# Nanobody edits against a bacterial class I SAM-dependent methyltransferase

The starting design was a 118-residue nanobody (VHH) set against a bacterial class I SAM-dependent methyltransferase, chiefly on its loops. All structures and outcomes described here were computed, and none was measured.

Target sequence: MITAAEQRYKKQPQARFILSSVPYQVADFSAASGIFNVRMGRSDEEWWGYLKATLDSLDRTSRLGFAFNCLTSYSDADKMRDYLYYADPCLLFDHCKRFYSSNVALLHDYGLYEFTILVRKQ

Starting nanobody: QVQLQESGGGLVQAGGSLRLSCAASAAIDSRFIVGWYRQAPGKERAAAAAADAAGGAYAADSVKGRFTISRDNAKNTVYLQMNSLKPEDTAVYYCAADNVRYMGEEYWGQGTQVTVSS

The predicted pose of the binder on its target:
Amino acid sequence: MITAAEQRYKKQPQARFILSSVPYQVADFSAASGIFNVRMGRSDEEWWGYLKATLDSLDRTSRLGFAFNCLTSYSDADKMRDYLYYADPCLLFDHCKRFYSSNVALLHDYGLYEFTILVRKQ
Amino acid sequence: QVQLQESGGGLVQAGGSLRLSCAASAAIDSRFIVGWYRQAPGKERAAAAAADAAGGAYAADSVKGRFTISRDNAKNTVYLQMNSLKPEDTAVYYCAADNVRYMGEEYWGQGTQVTVSS
């Protein structure tokens, strides 16, 4: 849940929270919530490309780290919507570990069809 | 609890335009994906357009390029601009707010009829 990351970093003077756009300014910490869910009619492959490009941008512009959420591939199949993107939390965790930092947390224990990944850059 | 009320339906000639409005009784915050669903005679209800709070928007292939969903946060209102209407667009249109992150939290309007004459 991005709220947990928001609470942890709320008092940082250069923390930013992103609801609708890719960041273009550098901050100490960034949190992105709800920006990966509606695929806008794109294929899962195209959307995966957008997700990776956005994470690359968050990595470049976040000095201390960043957090984001996605709908989870562990959602109940009868509750899924075909215009939404459901990410594999393990694949995203692995991607973040390989490309952004050794310090990555995956939070998938708060009872929603969602997970949160936190990337810390120390 | 959120109540949704649609308006703006009616009879329109093919090629014409309509704007549907969906007034919400309370602010629909960033947890909700808002959408317009439609049910044509003899068919199941299906999503026509949807939007999240982050600027992501979806339109079904059958309406892509013709229908645009938008939000006015100051008025707690969601709109569906429908252009280049076809007789196949004839349906009851329902507004919905869906917390897709949370099991079973969804709100629906009562529906508004759109009829497109040839």

Numbering runs sequentially along each chain, without an antibody scheme. The binder's framework and CDR2 gathered around target Tyr83, while CDR1 and CDR2 touched target Val38. CDR3 covered target Leu71, Leu84, Leu112 and Tyr113 and formed salt bridges with target Arg81 and Glu114. Each mutant was built from, and compared with, the best design so far, called the working design.

## D52Y

Binder Asp52, in CDR2, packed against target Val38. Relative to the working design, predicted binding deteriorated with tyrosine there. The mutant had no reliable pose, so a poor fit of the larger ring was only a possibility.

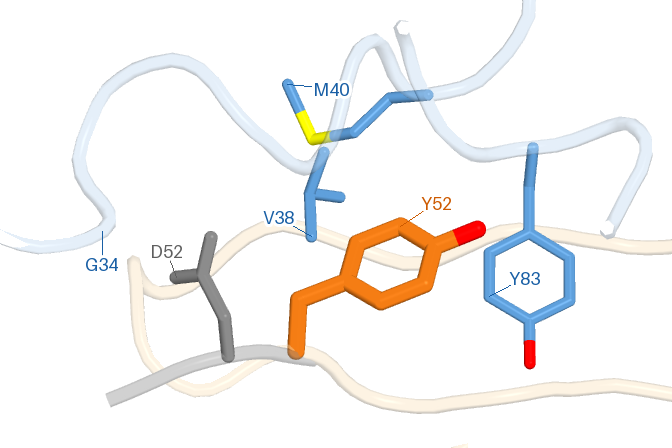
Close-up of D52Y with target Gly34, Val38, Met40 and Tyr83, showing the old side chain in gray, the new one in orange and target residues in blue. Only one of the repeated predictions is pictured each time, with dashes for its possible hydrogen bonds; some don't hold up in repeat predictions, and the text doesn't count them.

## A50V

Binder Ala50, in CDR2, lay against target Tyr83. Once it became valine, the binder was predicted to grip more tightly, and A50V was carried forward. Val50 kept that contact as the pose shifted, bringing binder Ile33 and Tyr37 against the same ring while binder Asp52 left target Val38. The branched side chain probably filled this nonpolar patch better.

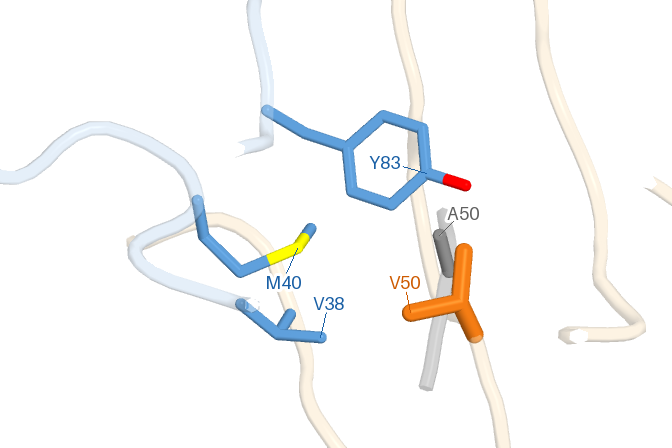
A50V with target Val38, Met40 and Tyr83.

## D98F

Binder Asp98, in CDR3, formed a salt bridge with target Arg81. Replacing it with phenylalanine worsened modelled binding. No dependable pose emerged, although an uncharged ring could not have preserved the charge pair.

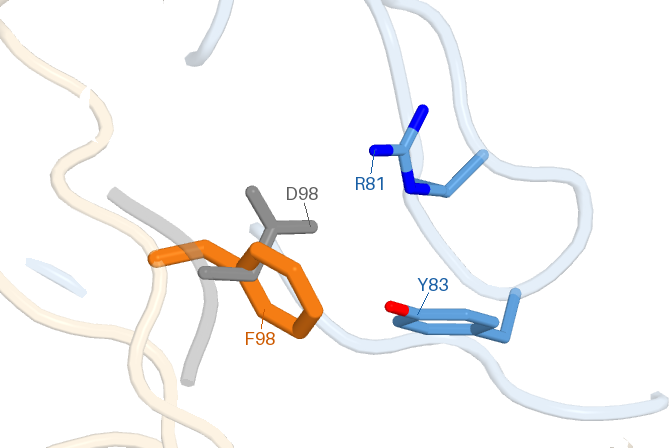
D98F with target Arg81 and Tyr83.

## V100Y

Binder Val100, in CDR3, rested on target Leu71 and Leu84. With tyrosine in its place, predicted binding declined. Tyr100 kept both leucines and reached target Asn37 and Val38, but the pose moved and binder Tyr58 lost target Val38. The ring may have been too large to sit there without displacing its neighbours.

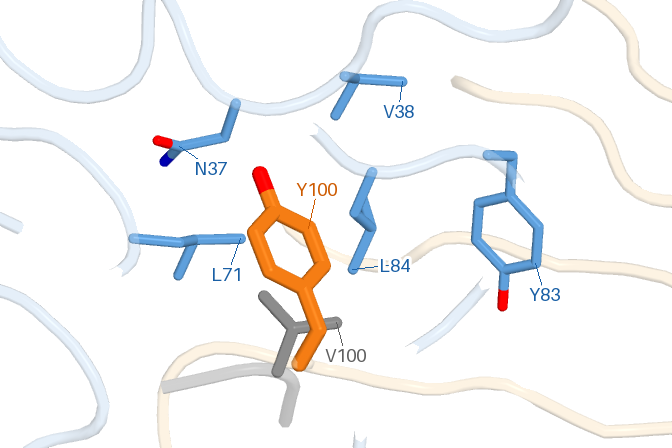
V100Y with target Asn37, Val38, Leu71, Tyr83 and Leu84.

## D98Q

Binder Asp98, the partner of target Arg81, was changed to glutamine. This mutant was expected to hold the target more loosely than the working design. Gln98 hydrogen-bonded to target Tyr83 but made no salt bridge. Together with D98F, this suggested that the negative charge mattered.

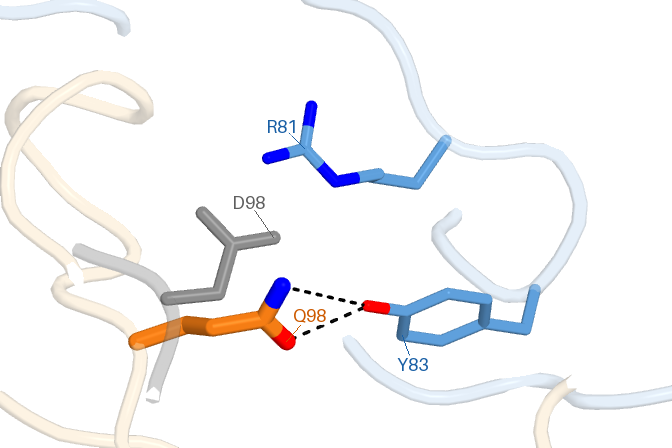
D98Q with target Arg81 and Tyr83.

## V50N

Binder Val50 packed against target Tyr83. The consequence of substituting asparagine was far worse computed binding. The mutant could not be placed with confidence. Asparagine is close to valine in size, so its polar amide was the likely liability.

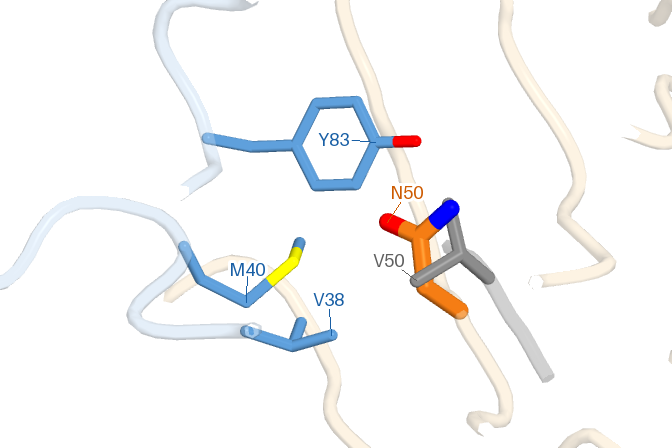
V50N with target Val38, Met40 and Tyr83.

## A53E+Y102D

Binder Ala53, in CDR2, had no steady contact, and binder Tyr102, in CDR3, touched target Leu112. Relative to the working design, predicted binding improved, and both edits were kept. Glu53 reached target Gly34, Asp102 stayed on target Leu112, and binder Val50 and Asp52 gained target Val38. Neither acid formed a salt bridge, and the benefit could not be assigned to either alone.

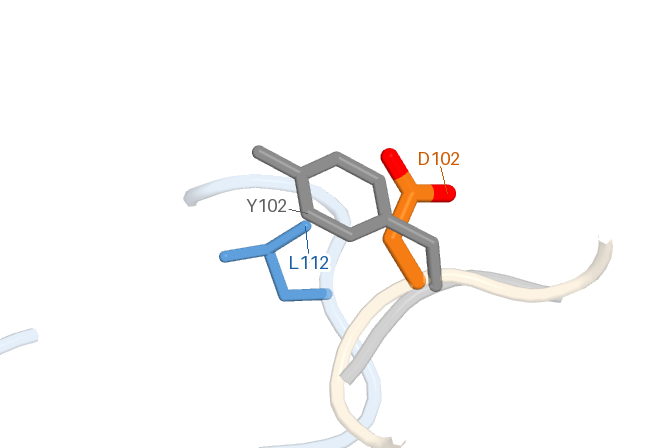
Y102D with target Leu112.

## V50A+E53A

Binder Val50 touched target Val38 and Tyr83, and binder Glu53 touched target Gly34. Once both reverted to alanine, the modelled grip loosened. The pose shifted, Ala50 retained only target Tyr83, and Ala53 had no steady partner. This agreed with the earlier gain from valine but did not isolate Glu53.

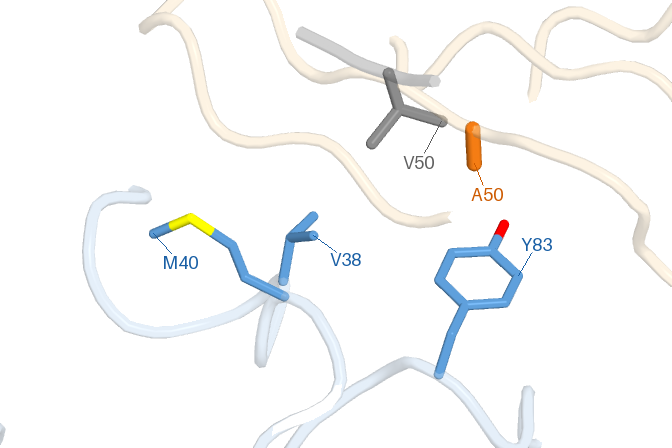
V50A with target Val38, Met40 and Tyr83.

## R101S

Binder Arg101, in CDR3, made a salt bridge with target Glu114, a hydrogen bond to target Ser33 and a backbone hydrogen bond with target Tyr113, and it packed on target Leu112. With serine there, predicted binding held. Ser101 kept only the backbone bond and packing on target Glu114, suggesting that the main chain mattered more than the charge.

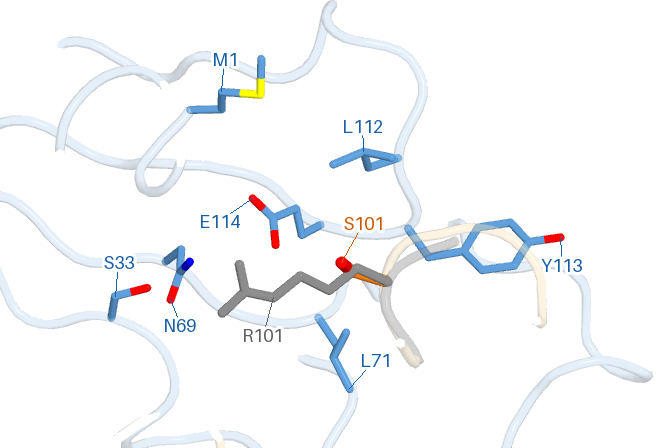
R101S with target Ser33, Leu112, Tyr113 and Glu114.

## M103R

Binder Met103, in CDR3, lay against target Lys79 and Tyr113. With arginine, computed binding remained about the same. Arg103 stayed on target Tyr113 and made a backbone hydrogen bond with target Lys79. Its long stem may have stood in for methionine.

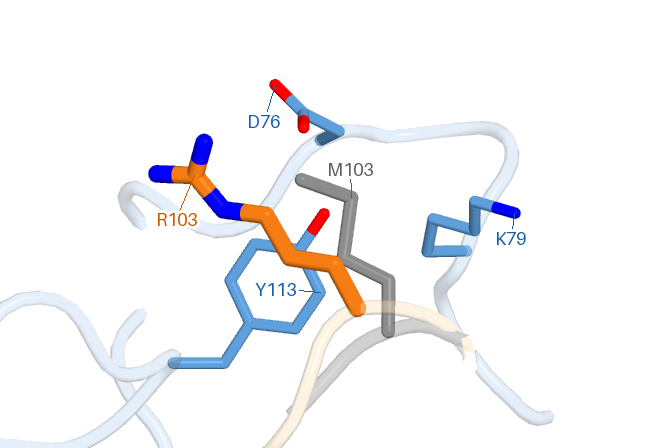
M103R with target Asp76, Lys79 and Tyr113.

## A54Y

Binder Ala54, in CDR2, touched target Leu19. Once it became tyrosine, the binder was predicted to grip about as tightly as before. Tyr54 added packing on target Ser33 and Gly34 and a hydrogen bond to the serine. Losses elsewhere, including binder Asp52 leaving target Val38, may have offset these gains.

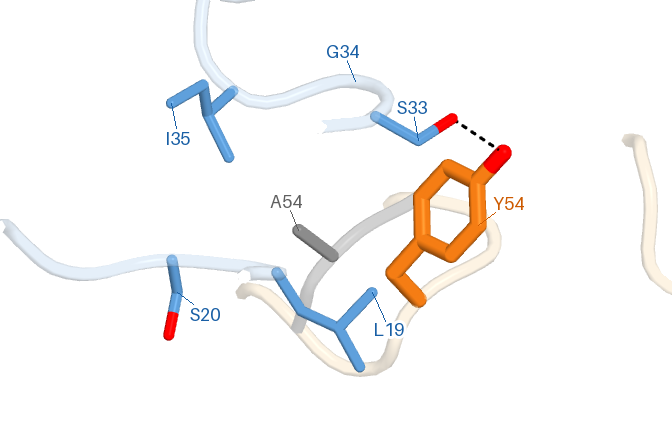
A54Y with target Leu19, Ser33 and Gly34.

## D52Y with Val50, Glu53 and Asp102

Binder Asp52, again against target Val38, was changed to tyrosine in the updated working design. Modelled binding worsened. Tyr52 kept that contact, while binder Tyr37 and Ala47 lost target Tyr83. Tyrosine had now been disfavoured in both backgrounds, perhaps for its bulk, though the contacts did not establish the cause.

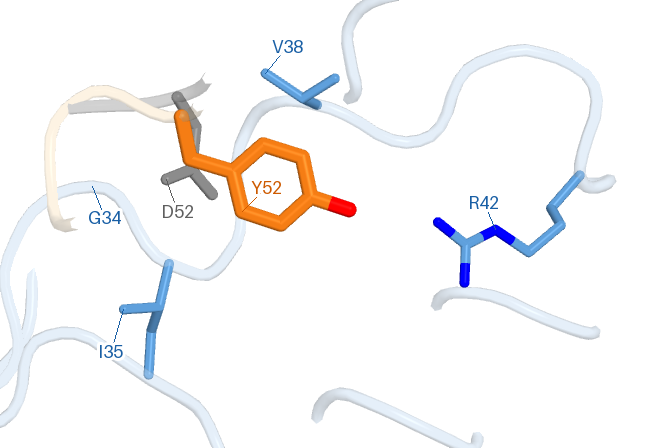
D52Y with target Gly34, Ile35, Val38 and Arg42.

## I33P+D102Y

Binder Ile33, in CDR1, grazed target Val38, Tyr83 and Leu84, and binder Asp102 touched target Leu112. Relative to the working design, predicted binding fell. Pro33 had no steady contact, whereas Tyr102 remained on target Leu112. Proline may have disturbed CDR1, but the restored tyrosine could also have been responsible.

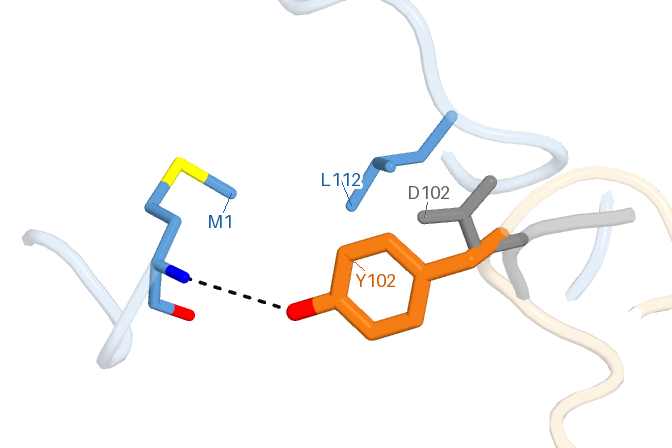
D102Y with target Met1 and Leu112.

## E53F+R101W

Binder Glu53 touched target Gly34, while binder Arg101 engaged target Ser33, Leu112, Tyr113 and Glu114. Once both were aromatic, the expected grip was looser. The pose shifted and Phe53 found no steady partner. Trp101 hydrogen-bonded to target Glu114 but lacked the backbone bond to target Tyr113. Serine had preserved that bond, making its loss a plausible cause, although E53F could have contributed.

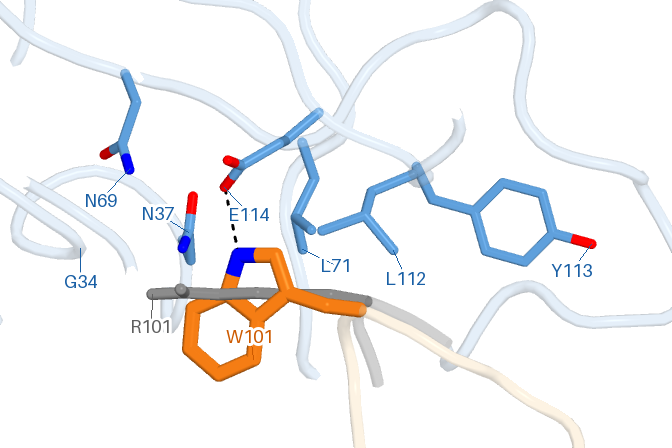
R101W with target Leu112, Tyr113 and Glu114.

## V100P+D102E

Binder Val100 sat on target Leu71 and Leu84, and binder Asp102 on target Leu112. After the double edit, predicted binding held. Pro100 and Glu102 kept the same partners, probably because one remained compact and nonpolar and the other acidic.

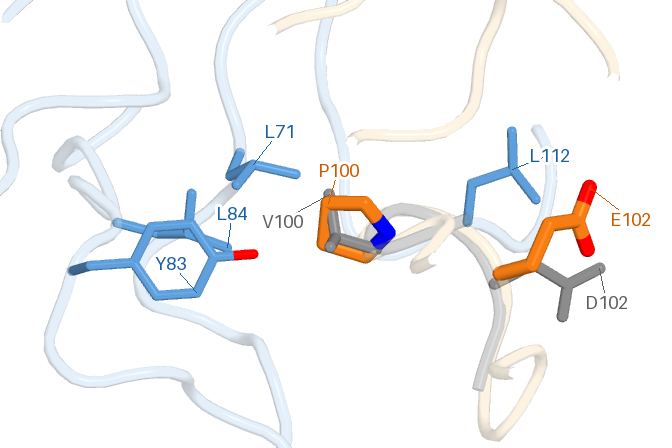
V100P+D102E with target Leu71, Tyr83, Leu84 and Leu112.

## E106Y

Binder Glu106, in CDR3, formed a salt bridge with target Arg81. With tyrosine, computed binding was essentially unchanged. Tyr106 packed against the arginine and hydrogen-bonded to it, which may have compensated for the lost charge. Binder Tyr37 and Ala47 left target Tyr83, while binder Ile33 and Asp98 gained it.

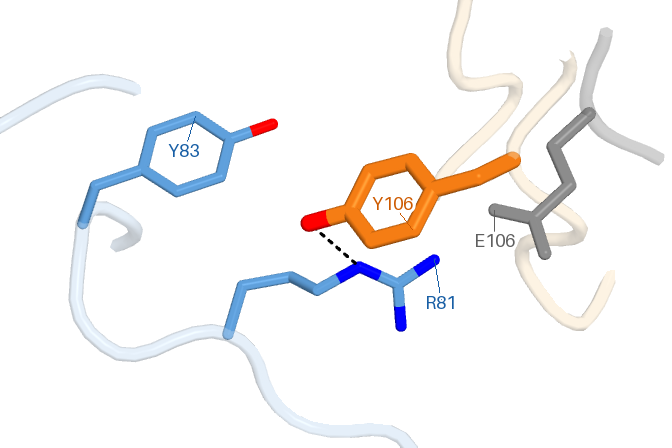
E106Y with target Arg81 and Tyr83.

## V100G

Binder Val100 packed against target Leu71 and Leu84. Once it became glycine, the binder was predicted to grip more loosely. Gly100 only brushed target Leu71 and Tyr113. Removing the side chain probably left the leucines poorly covered and made the loop more flexible.

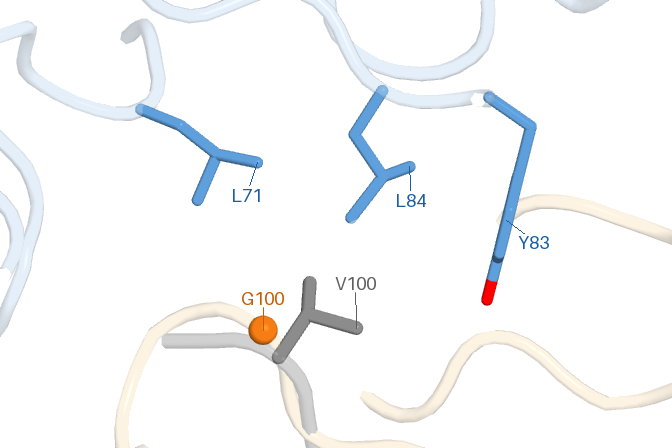
V100G with target Leu71, Tyr83 and Leu84.

## M103W

Binder Met103 contacted target Lys79 and Tyr113. With tryptophan substituted, modelled binding held. Trp103 kept only the tyrosine contact. As with arginine, a large side chain able to lie against that ring seemed sufficient.

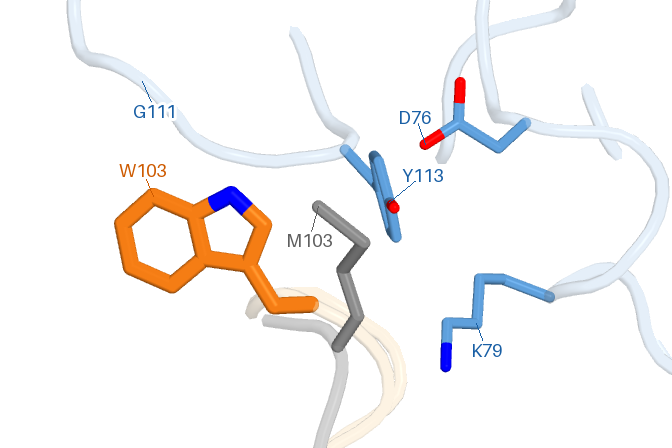
M103W with target Asp76, Lys79 and Tyr113.

## Y58I

Binder Tyr58, in CDR2, packed against target Val38 and Met40. Relative to the working design, predicted binding improved greatly with isoleucine, and the edit was kept. Ile58 retained both partners, while binder Ile33, Val50 and Asp52 gained target Leu84, Met40 and Gly34, respectively. Binder Tyr37 and Ala47 lost target Tyr83. The smaller aliphatic side chain probably let CDR1 and CDR2 settle more snugly.

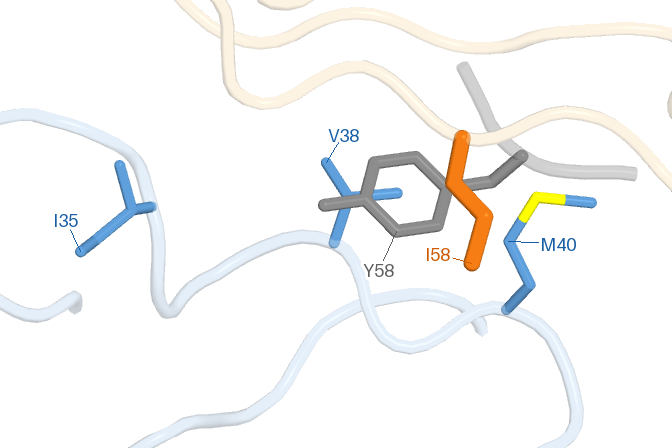
Y58I with target Ile35, Val38 and Met40.

## A50V+A53E+Y58I+Y102D

The best design overall carried these edits. It had a confidently modelled interface and was predicted to bind far better than the start.

Final nanobody: QVQLQESGGGLVQAGGSLRLSCAASAAIDSRFIVGWYRQAPGKERAAAAVADEAGGAIAADSVKGRFTISRDNAKNTVYLQMNSLKPEDTAVYYCAADNVRDMGEEYWGQGTQVTVSS

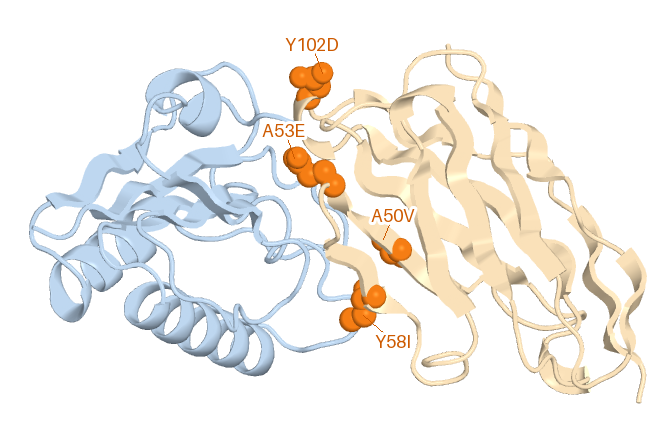
The final complex, with the target in pale blue, the binder in pale orange and side chains differing from the start as orange spheres.

## What the predictions favoured

The predictions favoured medium-sized nonpolar side chains over target Val38, Met40, Tyr83, Leu84 and Leu71, supplied by binder Ile33, Val50, Ile58 and Val100. They also favoured binder Asp98 opposite target Arg81, and a backbone hydrogen bond from binder position 101 to target Tyr113. Binder Glu53 and Asp102 helped as a pair, although in the final model Glu53, hydrogen-bonded to target Ser33, lay near the like charge of target Glu114.

Binder positions 54, 103 and 106 tolerated the large side chains tried, and position 101 tolerated serine, all without predicted gain. The changes to avoid in the binder were asparagine or alanine at 50, tyrosine at 52 or 58, loss of the acid at 98, and glycine or tyrosine at 100. Close fit on the nonpolar patch appeared to matter more than simply reaching additional target residues.